Substitutions in a nanobody against a Rhodococcus GIN domain protein

The target is an auto-transporter adhesin head GIN domain-containing protein from Rhodococcus, possibly a single domain of it. All structures and binding effects described here are computed predictions, not measurements.

Target sequence: MTTHAHARRTPRPQTPCAKPSDIHSRLATGARTIIVDADQLFELDDTHFTTAKQAWTMRITGISQVKINLTKKLPPRVTIVASDSSIVQVTGFTELHAYTNATVDAFDNCRVTGHNNSTINACDKAEVNAMENTMVNAYDMATVHATGNAVVHAADKTKVFLHDNAVATAVRGVTVLGPSRHNVTVRP

Starting nanobody: QVQLVETGGGLVQPGGSLRLSCAASGFTFRGYSMGWARQVPGKGLEWVSRIFPLGFARYQDSVKGRFTISRDNAKSTVYLQMNSLKPEDTAVYYCAKISKKNPFGMNLWGQGTQVTVSS

The predicted pose of the binder on its target:
């Protein structure tokens, strides 16, 4: 009665990628969750995000530092996740999800979804969906959609949509919209 | 405990170049944005440049194209290469650690290094 359910839920540990070239070899062996847990800087581009026949996920974990520059949209059924205390810089058209305490610096036309206690710095025309306790620092012409208890610090000509208990601190020039827009503090 | 030590200032003629360095200690350098600010004589403190943990840089309009900020995370050091210097660049330059909770304010500075641009 007591034991039949638990063992099958624990995924097998994989050897994390130590360098970018490991990604292709892991996919070639049939892995569909690619773990990045490295001491050295990872620099990734379009060539590392090849569509496989099956969906796959890159998980950036630990204290890994990763730069991702995609000149093309992420292929369908490929997902990039940053977690733990990782730091990720995204440029071009890169899209990813941040979890736990990850930090993401987003530029160009990147799209980032923040969860848990993640921190997102958004510049250029980056777009952010901030959930739970995500903190967003927005600059340039970035757009932020904030829900849950997200906290937004917005400058320049950014646009912020506030929902739920989300709050923002904004300077002149920032547009604050949404049903919770009264949760804004204006800075001089 | 947290320490920022600026070096590399000096006297230079207009059109000259200087490279400032900032040695950081007492915190996990690689995880923080770093910046330079300057105290111009007779004016307040103004930001100059900011560099994100993985190297993306932003600049005040008046220095774009002339100044380049960079960082070496292995050496916990941030640099400001200043080219085509003008008399109006004369100031005390401070290195700053940028807070994650209040990114509009540079919360911690060193003692600064003097840059003087004069004929």
């Amino acid at each position: 009665m007591t034991t039949h359910a638990h063992a099958r839920r624990t995924p097998r540990p994989q050897t994390p990628c130590a360098k970018p070239s490991d990604i292709h070899s892991r996919l070639a062996t049939g892995a569909r969750t690619i773990i990045v847990d490295a001491d050295q800087l990872f620099e990734l581009d379009d060539t590392h995000f090849t569509t496989a026949k099956q969906a796959w996920t890159m998980r950036i974990t630990g204290i890994s530092q990763v730069k991702i520059n995609l000149t093309k949209k992420l292929p369908p059924r490929v997902t990039i996740v940053a977690s733990d205390s990782s730091i990720v810089q995204v440029t071009g058209f890169t899209e990813l999800h941040a979890y736990t305490n990850a930090t993401v610096d987003a530029f160009d036309n990147c799209r980032v979804t923040g969860h848990n206690n993640s921190t997102i710095n958004a510049c250029d025309k980056a777009e952010v969906n901030a959930m739970e306790n995500t903190m967003v620092n927005a600059y340039d012409m970035a757009t932020v959609h904030a829900t849950g208890n997200a906290v937004v610090h917005a400058a320049d000509k950014t646009k912020v949509f506030l929902h739920d208990n989300a709050v923002a601190t904004a300077v002149r020039g920032v547009t604050v919209l949404g049903p919770s827009r009264h949760n804004v503090t204006v800075r001089p | 405990q947290v320490q920022l030590v600026e070096t590399g200032g000096g006297l230079v003629q207009p059109g000259g170049s200087l490279r400032l360095s900032c040695a950081a200690s007492g915190f996990t350098f690689r995880g923080y944005s770093m910046g330079w600010a300057r105290q111009v004589p007779g004016k307040g403190l103004e930001w100059v440049s900011r560099i994100f943990p993985l190297g993306f840089a932003r600049y005040q309009d008046s220095v774009k194209g002339r100044f380049t900020i960079s960082r070496d995370n292995a050496k916990s050091t941030v640099y400001l290469q200043m080219n085509s210097l003008k008399p109006e660049d004369t100031a005390v330059y401070y290195c700053a650690k940028i807070s994650k909770k209040n990114p509009f304010g540079m919360n911690l500075w060193g003692q600064g290094t003097q840059v003087t641009v004069s004929s």

Numbering runs sequentially along each chain, without an antibody scheme. The nanobody sits mostly on the target's strands. In CDR2, L54 lies against target Q65, K67, I87, V88 and Q89, while F52 covers target D105, F107, N121 and C123, and F56 meets target Q89 and F107. Binder R50 and R58 reach target Y139, and R58 forms salt bridges with target D140 and D156. R30 in CDR1 hydrogen-bonds to target Q65, and P103 and F104 in CDR3 rest around target H153.

Each step makes substitutions in the parent sequence, the best nanobody so far.

Step 1. F52H+N102Y scores far below the parent sequence. F52 fits against target F107 and its neighbours, whereas binder N102 only grazes target R187. A smaller, more polar ring at 52 may fit poorly, but the variant has no reliable pose to confirm this.

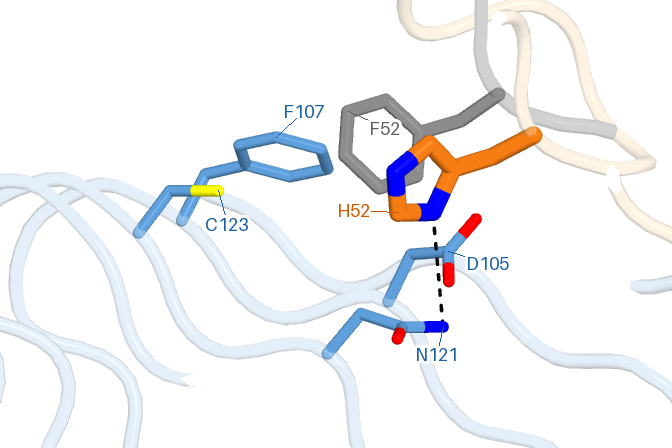
F52H near target D105, F107, N121 and C123, with the old side chain gray, the new one orange and target residues blue. Only one of the repeated predictions is pictured each time, with dashes for its possible hydrogen bonds; some don't hold up in repeat predictions, and the text doesn't count them.

Step 2. L54Y+N102D is predicted to weaken binding greatly. Tyrosine may be too bulky for the leucine's place by target I87 and V88. The variant cannot be placed with confidence, and the aspartate may share the blame.

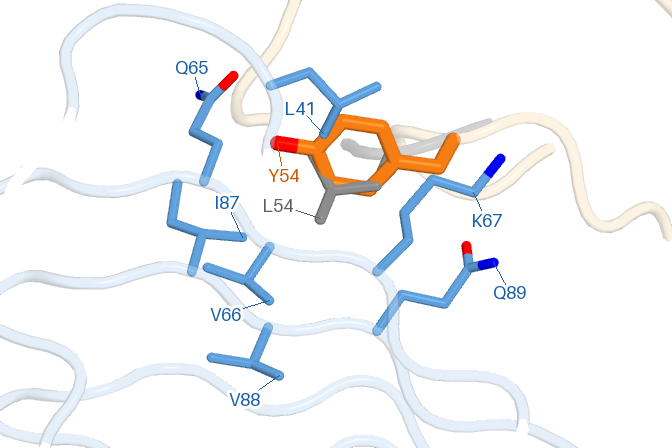
L54Y among target Q65, K67, I87, V88 and Q89.

Step 3. With R50E+L54D, the modelled interface deteriorates sharply, and no dependable pose emerges. The pair reverses the charge of the arginine bonded to target Y139 and puts a carboxylate where leucine packs. Burying that charge would probably be costly.

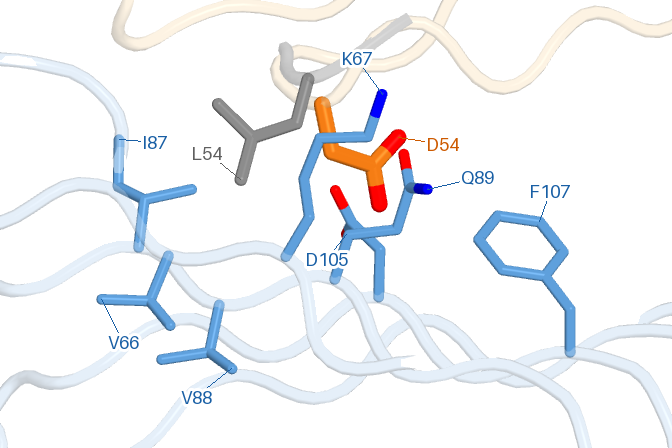
L54D laid onto the earlier design's pose, near target K67, I87, Q89 and D105.

Step 4. R50M+K100M scores level with the parent sequence and is not kept. M50 loses the hydrogen bond to target Y139, while M100 gains a backbone hydrogen bond to target N137, which the lysine only brushes. Binder P103 and F104 add packing on target Y139 and V171, respectively, so gains may offset the loss.

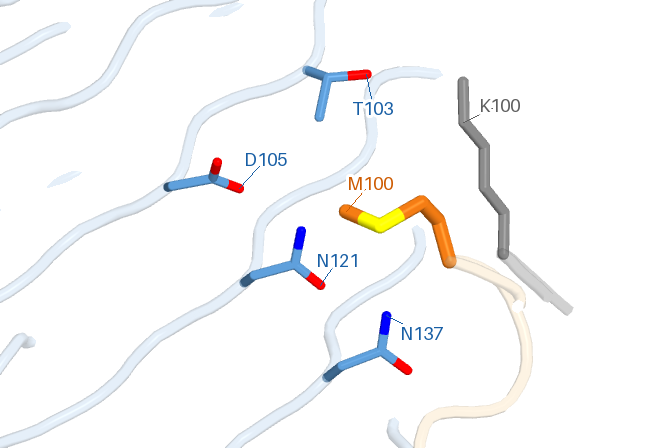
K100M near target T103, D105, N121 and N137.

Step 5. L54I+R58F is predicted to weaken binding. Phenylalanine cannot keep the salt bridges to target D140 and D156, and isoleucine branches closer to the backbone than leucine. Either could matter, as the new pose is uncertain.

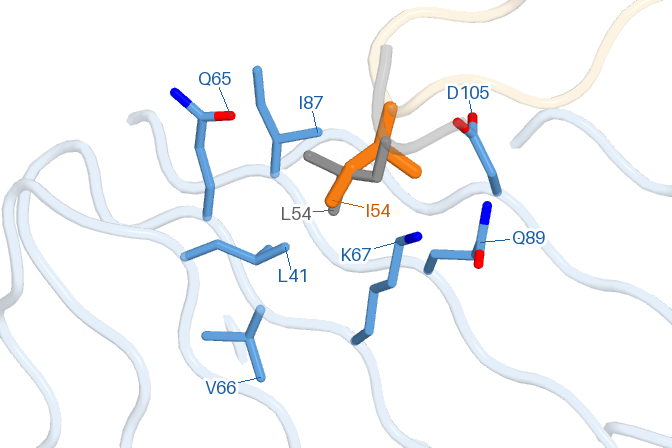
L54I among target Q65, K67, I87 and Q89.

Step 6. F52S+F104Y scores below the parent sequence. Serine removes the ring that meets target F107, while tyrosine adds a hydroxyl to the ring lying on target H153, A154, A155 and R187. Lost packing at 52 is a plausible cause, though the new contacts are unresolved.

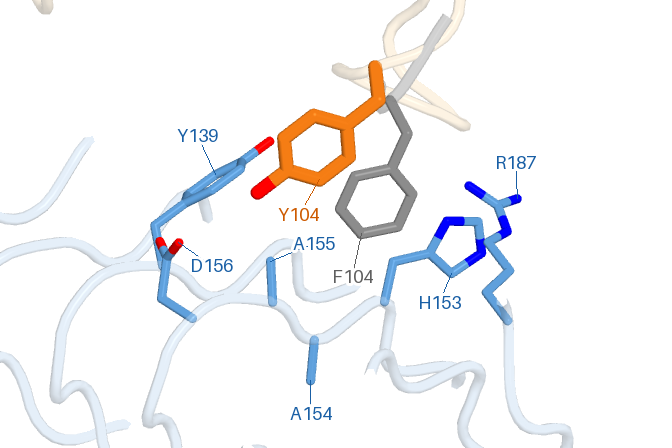
F104Y laid onto the earlier design's pose, near target H153, A154, A155 and R187.

Step 7. K101Q+P103F leaves predicted binding about unchanged. Q101 firms up faint contacts, packing against target M135 and forming a backbone hydrogen bond with target H153. F103 keeps target N137 but trades H153 for Y139, and binder K100 gains a backbone hydrogen bond to target N137. Extra contacts bring no clear benefit here, and the parent sequence stays.

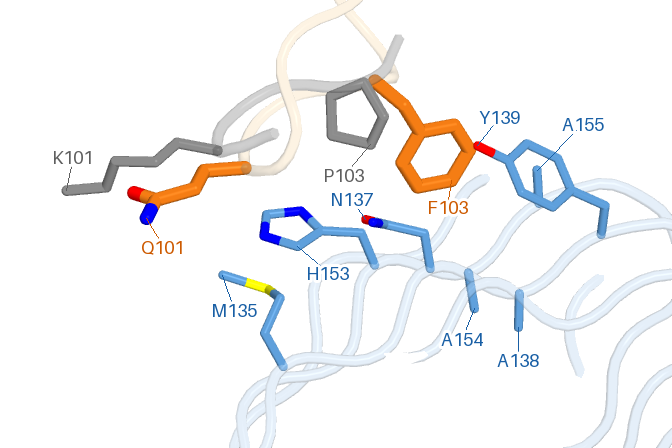
K101Q+P103F near target M135, N137, Y139 and H153.

Step 8. The modelled interface deteriorates greatly with L54Q+N102W. Glutamine brings a polar amide to the leucine's site by target I87, and tryptophan adds bulk where asparagine hardly reaches the target. Without a trustworthy pose, both remain suspects.

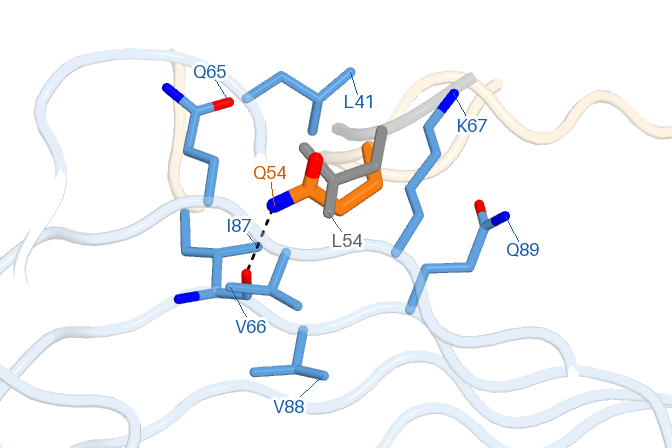
L54Q among target Q65, K67, I87, V88 and Q89.

Step 9. L54N+F56H scores far below the parent sequence. Both substitutions make hydrophobic side chains more polar, which may undo CDR2's packing on target I87 and F107. The variant's placement is unclear.

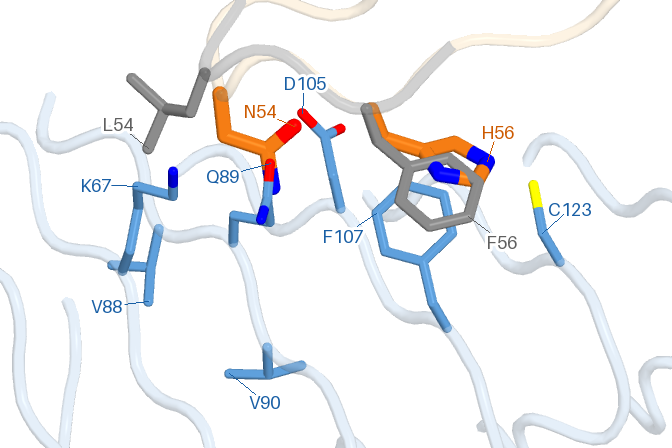
L54N+F56H laid onto the earlier design's pose, near target K67, Q89 and F107.

Step 10. L54T+F104R is predicted to weaken binding markedly and yields no convincing pose. Threonine may be too short to fill the leucine's site, and arginine could bring a like charge close to target R187.

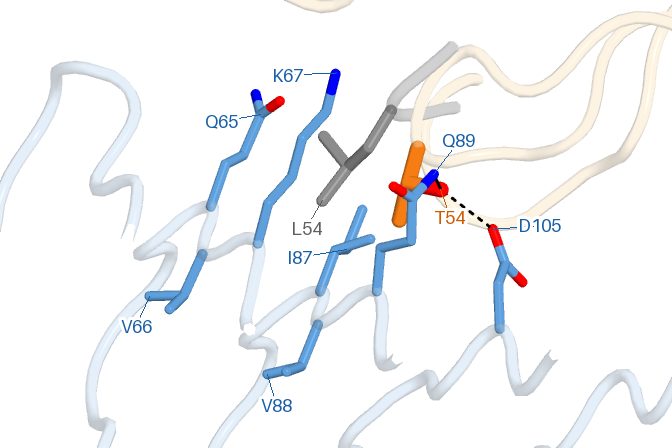
L54T among target Q65, K67, I87, V88 and Q89.

Step 11. R30E+L54I scores below the parent sequence, which is still the starting design. Glutamate replaces the arginine bonded to target Q65, and the resulting pose is uncertain. This second loss with L54I hints that leucine's shape matters, although neither step isolates it.

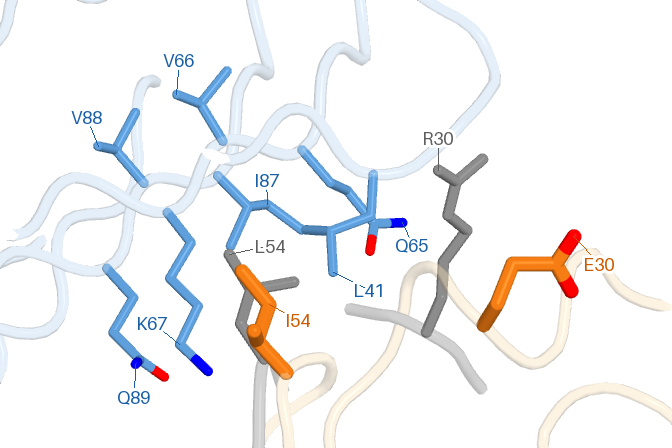
R30E+L54I near target Q65, K67, I87 and Q89.

Step 12. With F56Y+R58K, the modelled interface improves greatly. Y56 keeps the backbone hydrogen bond to target Q89 and the contact with target F107, and now also packs against target Q89 and T91. K58 bridges to target D124 and D140 instead of D140 and D156, giving up arginine's contact with target Y139. Binder L54 also reaches target V66. Tyrosine plausibly suits this partly polar surface, and the shorter lysine this pair of acids, but their contributions cannot be separated. Both enter the parent sequence.

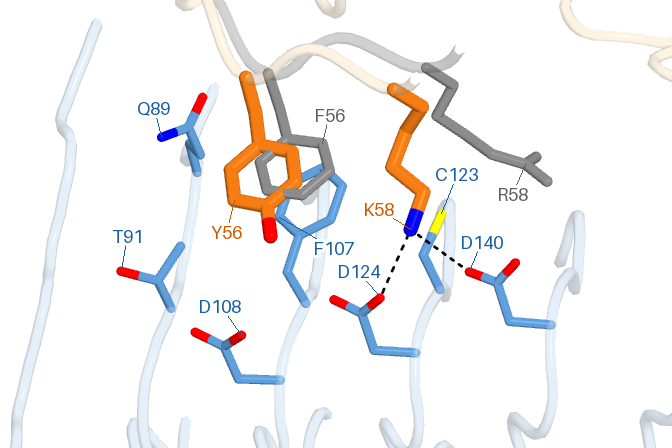
F56Y+R58K near target Q89, T91, F107, D124 and D140.

Step 13. R50K+Y56L scores below the new parent sequence. K50 only skims target Y139, losing arginine's hydrogen bond and packing. L56 loses target T91 and the backbone hydrogen bond to target Q89. Binder K58 also lets go of target D124, and binder L54 of target L41, suggesting that CDR2 loosens more widely.

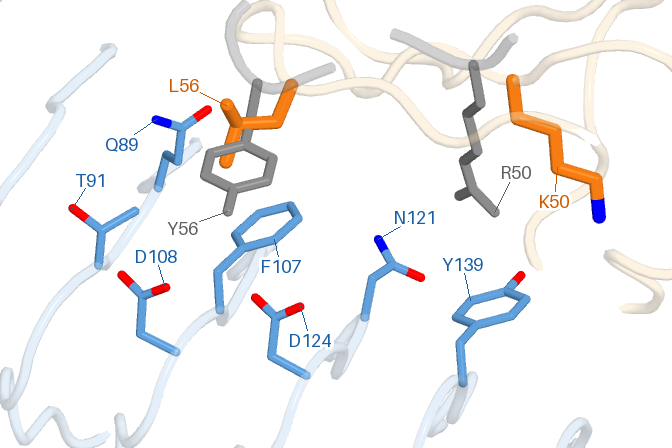
R50K+Y56L near target Q89, T91, F107 and Y139.

Step 14. R30Y+R50N is predicted to weaken binding greatly. Y30 rests on target Q65 and I87, which R30 touches only lightly in this parent sequence. N50, however, loses target Y139 and finds no stable partner. That loss may outweigh the gain, though R50M is tolerated alongside K100M in step 4, so the contacts explain the drop only partly.

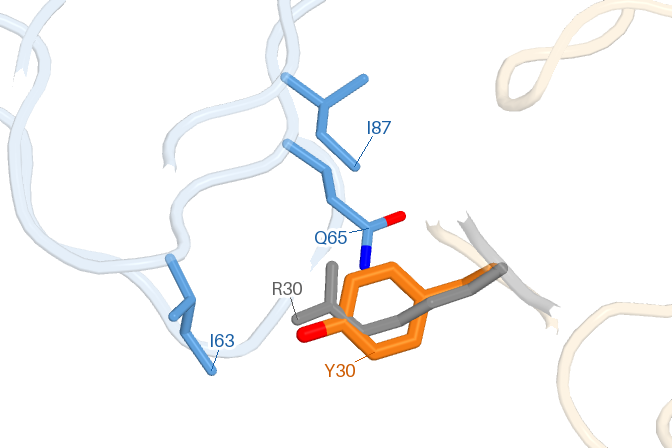
R30Y near target I63, Q65 and I87.

Step 15. With Y56L+F104L, the modelled interface deteriorates sharply. F104 spreads over target H153, A154, A155, T169, V171 and R187, of which L104 retains only H153. L56 again loses target T91, and binder R50 loses its hydrogen bond to target Y139. New packing of binder K58 on target F107 and C123 apparently cannot make up for the missing rings.

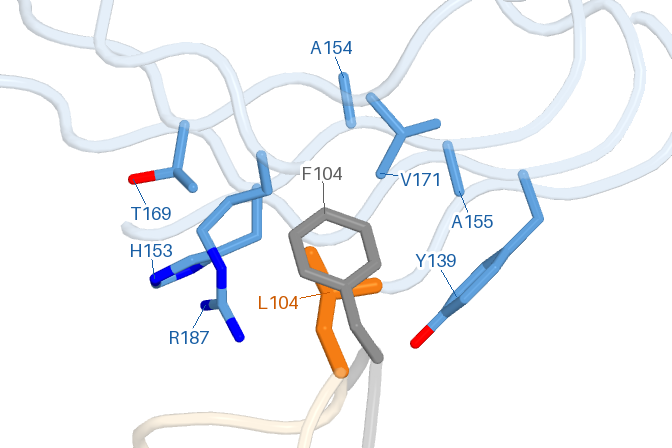
F104L near target H153, A154, A155, T169, V171 and R187.

Step 16. L54M+K101Q scores below the parent sequence. M54 gains a backbone hydrogen bond to target K67 but loses target L41, V66 and V88, and binder Y56 loses its hold on target Q89. Q101 settles against target M135. Since K101Q is part of a neutral pair in step 7, methionine's fit is the likelier problem.

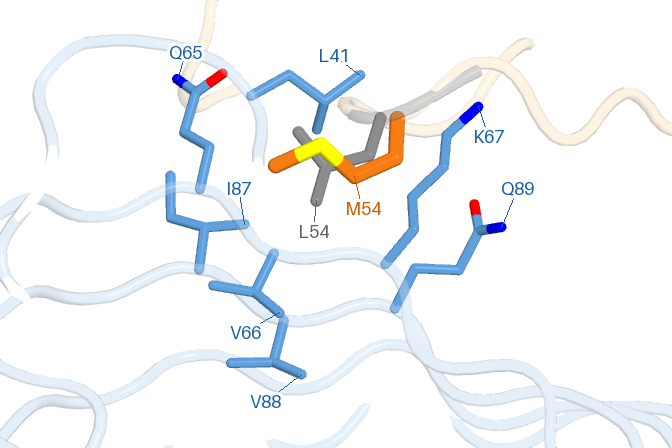
L54M among target L41, V66, K67, V88 and Q89.

Step 17. K101A+P103D is predicted to strengthen binding, and the pose shifts. Where K101 merely brushes the surface, A101 lies against target N137, Y139 and H153, with a backbone hydrogen bond to N137. D103 leaves that same patch, previously covered by proline, to form a salt bridge with target R187. Binder F52 gains target Y139, and binder R30 and L54 gain hydrogen bonds. In exchange, binder R50 loses its hydrogen bond to target Y139, and binder F104 leaves target H153. The small alanine may let CDR3 settle closer while aspartate anchors it. Both are carried forward.

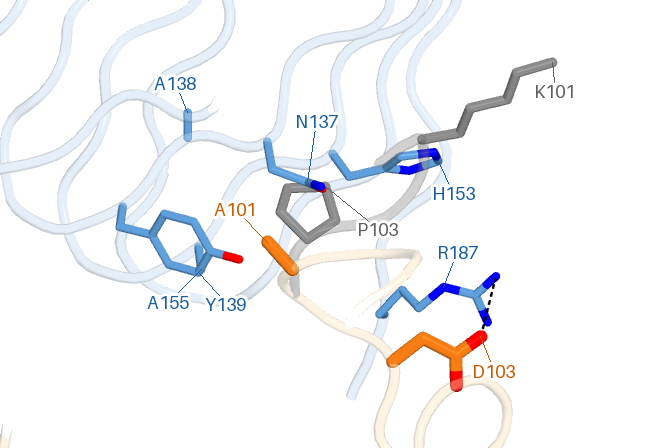
K101A+P103D near target N137, Y139, H153 and R187, with the old binder laid onto the new pose.

Step 18. F52L+Y56H scores far below the parent sequence. L52 keeps target D105 and F107 but loses N121, C123 and Y139, and H56 retains only target F107. Binder R50 and K58 lose target Y139 and D124, respectively. Binder R30 and N73 gain hydrogen bonds, but these seem a poor exchange for broad aromatic packing.

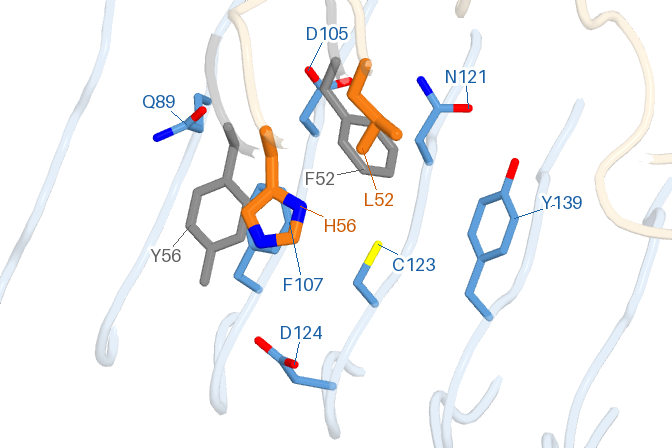
F52L+Y56H near target Q89, D105, F107, N121, C123 and Y139.

The best design carries F56Y+R58K+K101A+P103D. It scores far above the starting nanobody, and its interface is predicted with confidence.

Final sequence: QVQLVETGGGLVQPGGSLRLSCAASGFTFRGYSMGWARQVPGKGLEWVSRIFPLGYAKYQDSVKGRFTISRDNAKSTVYLQMNSLKPEDTAVYYCAKISKANDFGMNLWGQGTQVTVSS

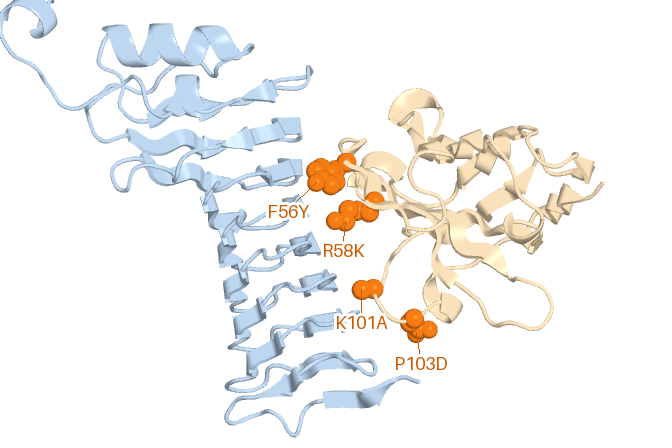
The final complex, with the target pale blue, the binder pale orange and side chains that differ from the start as orange spheres.

On this target, the predictions favor a closely fitted CDR2: phenylalanine at 52 over target F107 and its neighbours, leucine at 54 by target I87 and V88, and tyrosine at 56 across target Q89, T91 and F107. Beside these, they favor lysine at 58 facing target D124 and D140, with arginine retained at 50 against target Y139. In CDR3, they favor a small residue at 101 together with an acid at 103 for target R187. In that arrangement binder N102, initially peripheral, hydrogen-bonds to target A154 and T169.

The predictions argue against smaller or more polar replacements for the rings at 52 and 56 in the best design, and against replacing L54, where every variant tried fares worse, even with isoleucine or methionine. Because all substitutions come in pairs, these preferences for single positions remain inferences.